Stepwise changes to a minibinder against a bacterial DUF1064 protein

The target is a bacterial DUF1064 domain-containing protein.

Target sequence: MTTQFFRPRGRPKHKFGAIPCERDGKKFPSQLERRYYDKLQILQKAGEVLFFLRQIPFDLPGKVRYVCDFQVFYANGEIGFIDTKGKDTALSQTKRKMVEDLYPITIEIVSKV

Starting minibinder: MKIFKFDYSDEEIREMFKEFLKEYPGATDEEFEIAYKMISSKPSQYAYMIHMMQRFLNKKLLQ

Structure prediction before any mutation:
Amino acid sequence: MTTQFFRPRGRPKHKFGAIPCERDGKKFPSQLERRYYDKLQILQKAGEVLFFLRQIPFDLPGKVRYVCDFQVFYANGEIGFIDTKGKDTALSQTKRKMVEDLYPITIEIVSKV
Amino acid sequence: MKIFKFDYSDEEIREMFKEFLKEYPGATDEEFEIAYKMISSKPSQYAYMIHMMQRFLNKKLLQ
Repeated sequence: MTTQFFRPRGRPKHKFGAIPCERDGKKFPSQLERRYYDKLQILQKAGEVLFFLRQIPFDLPGKVRYVCDFQVFYANGEIGFIDTKGKDTALSQTKRKMVEDLYPITIEIVSKV
Repeated sequence: MKIFKFDYSDEEIREMFKEFLKEYPGATDEEFEIAYKMISSKPSQYAYMIHMMQRFLNKKLLQ
């Protein structure tokens, strides 16, 4: 008996980019974010990344919050903020621009890994 | 409400950032020392840290 015999069509198609996944006891809302996490782990083992932080909250006017996916501390002395594009809406783009104006940083957008 | 990064000494900011890192990502003491040194050497990153610490402190006071 194969799993194809019992595969219903019930899995929502509109959630392809929203399939949650888990790595190292951490949950990721998209596979793009999880793939970037895996990349950072590799770069850390290689010595290019010293360490990184996840889910960096930025408070904005009107009690609005933007959550950046990663803050990366590189061995060359640079610090990067990285947001994966798997949740990039017009609202999200607007929030990101406000963060860059209010917290004098630049957020790098990653659309593929 | 005004953002008063000038109301806290650098040492107070440092201790708050250490507490922030401990709660959020579970950073080691070594990672904190590296992060603080790197952030403090870059004016825009230091400003970011100040803003983050004020929000972190405000959340604790409202608990």

All structures and binding changes described here are computed predictions, not laboratory measurements.

The first candidate carries R55Y and comes out behind its parent, the starting design, in the prediction. In the binder's third helix, R55 forms a salt bridge with target D59. Tyrosine gives up that pairing and lies against target P57 and R65 instead. Binder S44 and Q45 gain hydrogen bonds, while I34 loses contact with target F51. The new contacts apparently do not make up for those lost, and R55 stays.

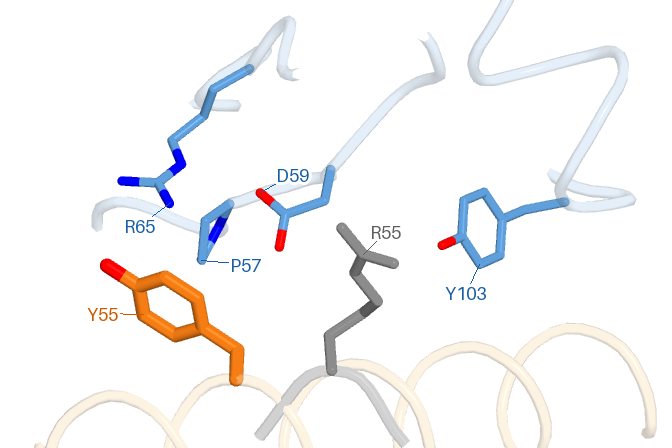
R55Y near target P57, D59, R65 and Y103, with the old side chain in gray, the new one in orange and target residues in blue. Each close-up shows one of several predicted models, with close polar atoms joined by dashes; the description keeps to bonds found in a majority of the models.

A47S, also in the third helix, is predicted to impair binding. The alanine only grazes target P104, and with serine the binder cannot be placed reliably on the target. So slight a contact does not explain the result.

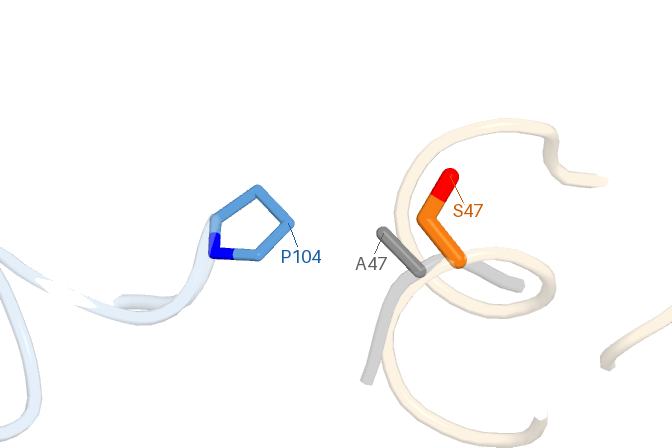
A47S beside target P104.

A35G, in the second helix, ranks far worse than the parent. The alanine methyl group rests against target F51 and F73, and the glycine candidate has no dependable binding position. Glycine removes that methyl group and tends to loosen a helix, and this particular parent may be unable to absorb one or both effects.

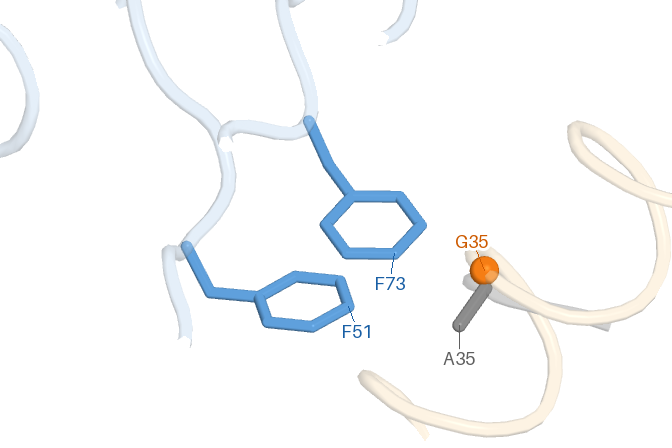
A35G beside target F51 and F73.

The replacement F17M, in the first helix, is computed to be unfavorable. F17 has no consistent contact with the target, and the candidate's complex is too uncertain to read. Losing the aromatic ring might disturb the binder's own packing, but the interface offers no explanation.

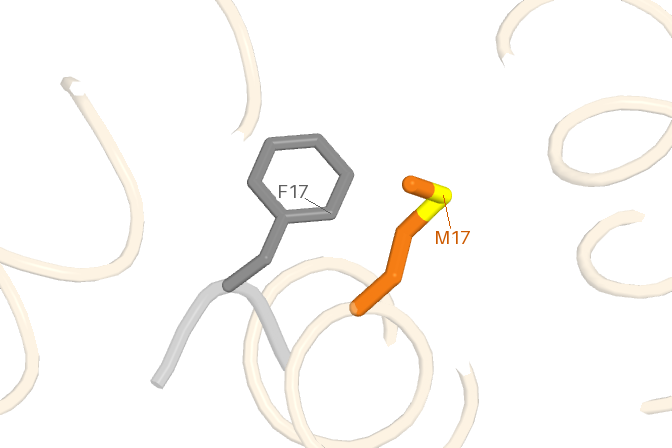
F17M, with no target residue close enough to be drawn.

The next candidate combines A35W/M38F in the second helix and comes out far behind in the prediction. In the parent, A35 meets target F51 and F73, while M38 lies along target F73, G77 and I79. No reliable arrangement emerges for the candidate. Aromatic rings might seem suited to this hydrophobic surface, but these may be too bulky for the space, and their separate effects are unknown.

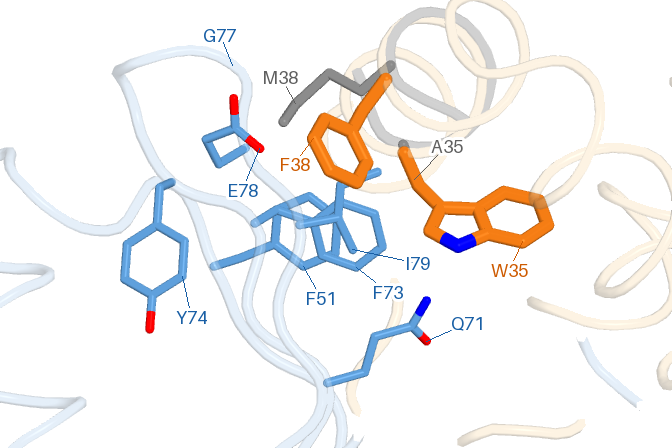
A35W/M38F laid onto the parent's pose, near target F51, F73, G77 and I79.

M38V/H51E/M52V, spanning the second and third helices, is predicted to be severely damaging. Besides M38, it replaces H51, which hydrogen-bonds to the backbone of target L102 and touches Y103, and M52, which covers target P57 and F58. The new side chains cannot be located with confidence. Valine has less reach than methionine and suits helices less well, and glutamate adds a negative charge; any of these could contribute.

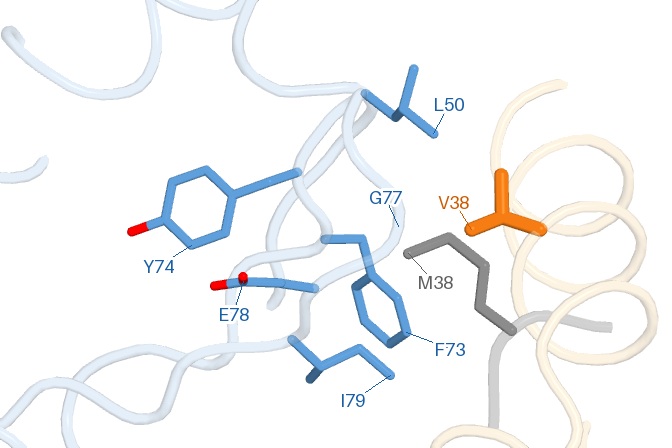
M38V near target L50, F73, G77, E78 and I79.

P25L, in the first helix, is predicted to improve binding greatly. Proline touches only target L53, whereas leucine reaches both L53 and I56. Elsewhere, binder K42 gains a hydrogen bond to the backbone of target G77 and a contact with I79, binder Q45 bonds to target Q71, and binder K59 no longer sits near the like charge of target R65. Fuller coverage of the hydrophobic strand residues probably helps seat the whole binder. This candidate becomes the parent.

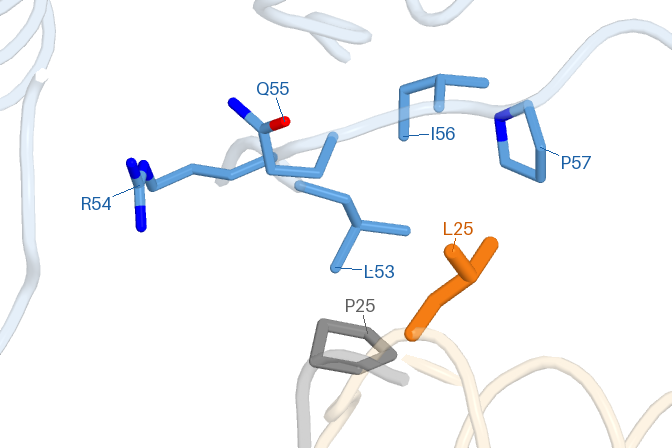
P25L beside the target stretch from L53 to P57.

With Y48K/R55A/K59R, all in the third helix, the design ranks far worse than the new parent. There, Y48 lies against target I56, F58 and Y103 and hydrogen-bonds to the P57 backbone. Lysine goes to target P104 and I105 instead, and the binder shifts. A55 cannot keep the salt bridge to target D59, and binder R59 sits near the positive target R65. Lost aromatic packing and poorer charge pairing are both plausible causes, so no single replacement can be blamed.

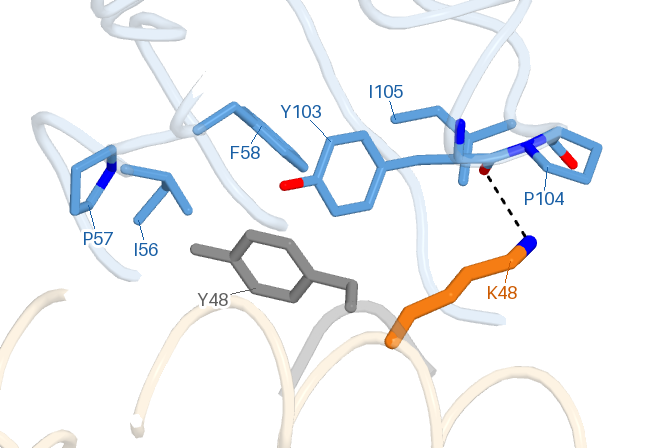
Y48K among target I56, P57, F58, Y103, P104 and I105.

K22L/Q45N/Y48K comes out ahead in the prediction. Position 22, in the first helix, has no consistent target contact before or after. In the third helix, Q45 bonds to target Q71 and touches I79 and F81, while the shorter N45 keeps the I79 contact and bonds to the backbone of target G77 and I79. K48 also bonds to the I79 backbone and rests against target I105. The binder shifts, bringing A27 to target L53, I34 to target L50 and Y24 to target D59, although its I39 and K42 lose contacts.

The backbone hydrogen bonds may anchor this new position, but the credit belongs to the three replacements together. Y48K also appears in the previous candidate, so its value cannot be read apart from its companions. All three are carried forward.

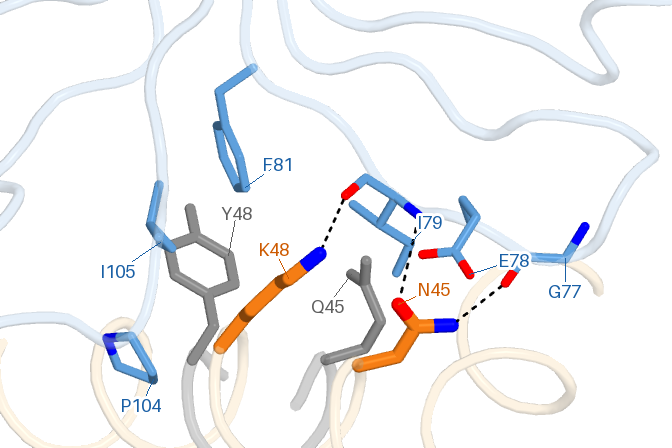
Y48K and Q45N, with the old binder laid onto the new pose, near target G77, I79, F81 and I105.

L21S/M38Q/K42E is computed to be highly unfavorable. In the parent, L21 in the first helix brushes target L53, M38 spreads over target F73, G77, E78 and I79, and the loop residue K42 forms a salt bridge with E78. The candidate has no trustworthy placement. It makes two hydrophobic side chains polar and reverses the charge facing E78, which probably weakens packing and electrostatic attraction together.

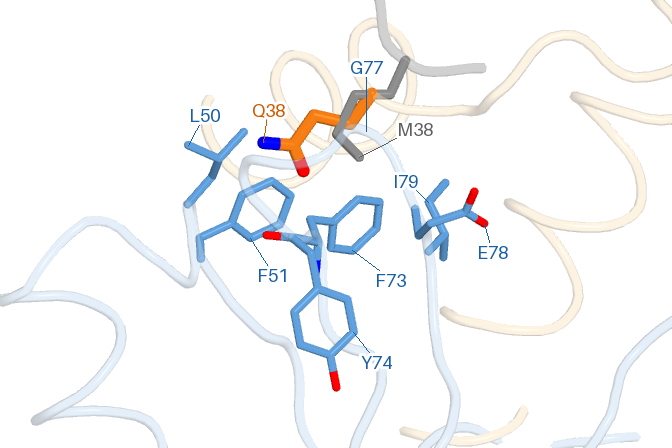
M38Q laid onto the parent's pose, near target F73, G77, E78 and I79.

The pair L25I/A35L is predicted to impair binding sharply. The parent's L25 contacts target L53 and I56, and its A35 contacts target F51 and F73; where their replacements sit is uncertain. Both remain hydrophobic, which points to shape. Isoleucine branches next to the backbone, and leucine needs much more room than alanine.

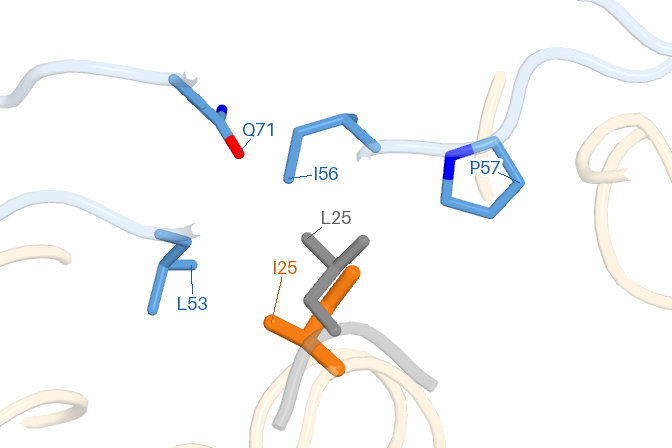
L25I laid onto the parent's pose, near target L53, I56, P57 and Q71.

On its own, L25V ranks far worse. Valine keeps the contact with target L53 but misses I56, and binder M52 loses contact with target I105. Proline also reaches only L53, so spanning both target residues seems important. The isoleucine candidate is consistent with a preference for leucine's shape, although its second replacement clouds the comparison.

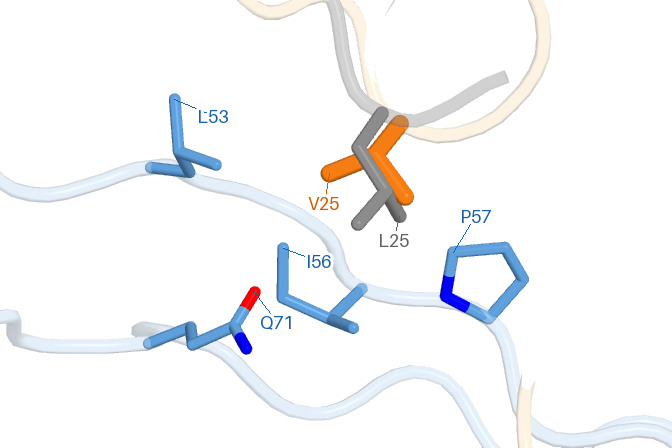
L25V near target L53, I56, P57 and Q71.

Y24E/K59R is predicted to be advantageous. In the first helix, Y24 rests on target P57 and hydrogen-bonds to target D59 and R65. Glutamate keeps the P57 contact and forms a salt bridge with R65. In the third helix, binder R59 behaves much as lysine does, pairing with target D59 while lying near the like-charged R65. The new salt bridge is a reasonable explanation, though neither replacement is tested alone. Binder M52 again loses target I105, suggesting that this contact is dispensable. Both replacements pass into the parent.

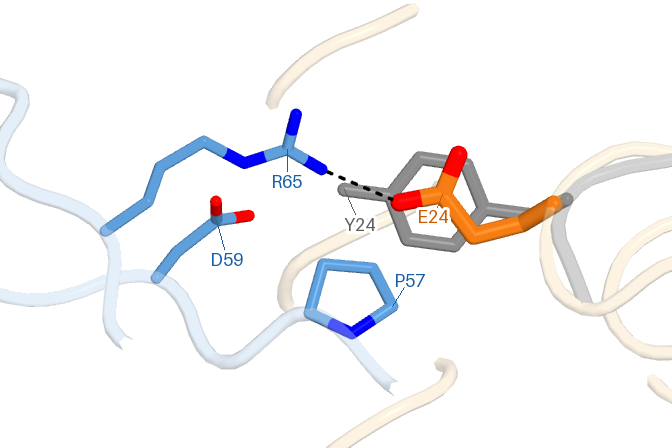
Y24E beside target P57, D59 and R65.

The candidate E31L/M49H comes out behind in the prediction. In the second helix, leucine touches target F51 as glutamate does. In the third, M49 only skims target Q71 and I79, whereas histidine bonds to Q71 and sits against I79. However, binder L25 and A27 both lose target L53, and binder I34 loses target L50. The added hydrogen bond seems to be outweighed by packing lost elsewhere.

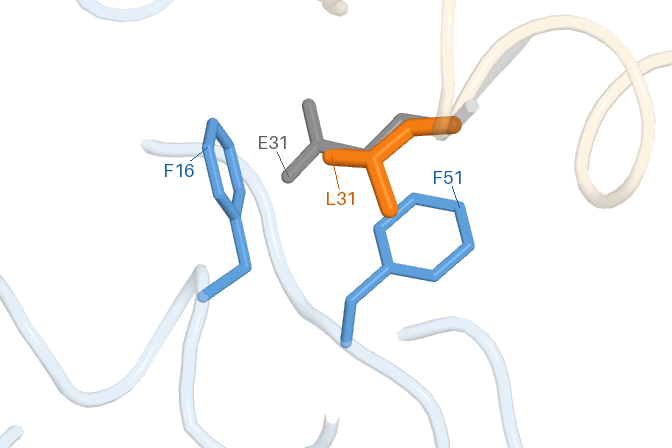
E31L, with the old binder laid onto the new pose, near target F16 and F51.

A35G/A47S is predicted to be tolerated, ranking about level with the parent, which is kept. Glycine retains only faint contact with target F51 and F73, and serine, like alanine, just grazes target P104. Each replacement alone is unfavorable in the starting design, A35G strongly so. Perhaps the contacts acquired since then hold the binder well enough to absorb both.

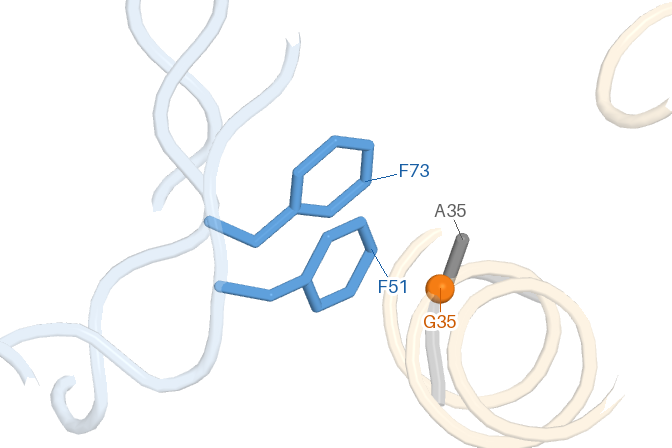
A35G next to target F51 and F73.

A35M/K42R/M52Q is computed to be strongly unfavorable. M35 adds target L53 to the contacts with F51 and F73. R42 keeps the salt bridge to target E78 and adds bonds to the backbone of N76 and G77, while Q52 meets the same target rings as methionine: F58, F81 and Y103. Yet binder A27, I34 and M38 lose contact with target L53, L50 and E78, respectively. Bulk at position 35 may push its neighbors away, and a polar amide may suit the aromatic patch poorly, but these effects are not separated.

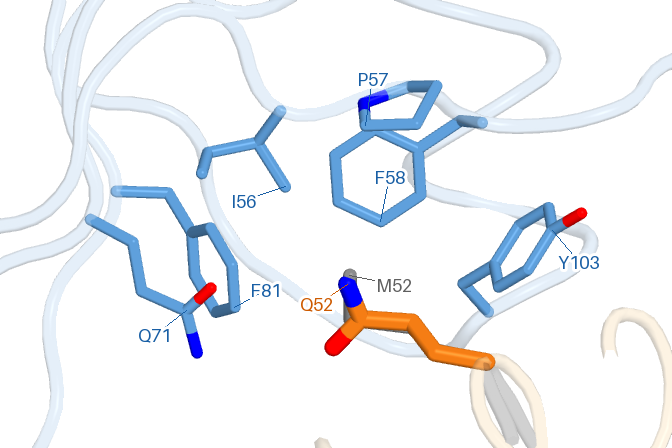
M52Q near target F58, Q71, F81 and Y103.

The best design overall is therefore the parent carrying K22L/Y24E/P25L/Q45N/Y48K/K59R. It ranks far better than the starting design, and its interface is predicted with confidence.

Final minibinder: MKIFKFDYSDEEIREMFKEFLLEELGATDEEFEIAYKMISSKPSNYAKMIHMMQRFLNRKLLQ

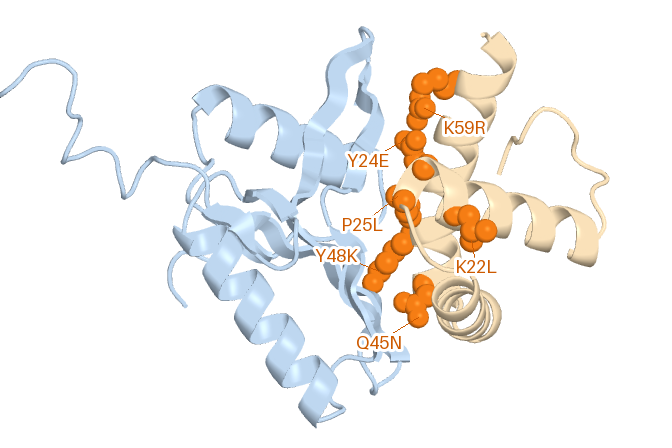
The whole final complex, with the target in pale blue, the binder in pale orange and side chains that differ from the start as orange spheres.

Against this target, the predictions favor hydrophobic side chains of a fitting size over the strand residues. The clearest case is leucine at binder position 25, spanning target L53 and I56. The best design also keeps I34 on target L50 and F51, a small residue at 35 against target F51 and F73, M38 on target F73 and I79, and M52 on target F58, F81 and Y103. Support for the two methionines comes only from combined replacements.

Around that surface, the predictions favor complementary charges: binder E24 with target R65, binder K42 with target E78, and binder arginines at 55 and 59 near target D59. They also favor N45 and K48, introduced together with L22, as hydrogen-bond partners for the target backbone around I79.

The predictions argue against valine at binder position 25 and tyrosine at 55. With less certainty, they also disfavor bulky residues at 35, isoleucine at 25, shorter or polar residues at 38 and 52, and a negative charge at 42. Glycine at 35 and serine at 47 bring no predicted gain, and F17 is better kept than changed to methionine. An added local contact is best judged alongside whatever packing the rest of the binder gives up.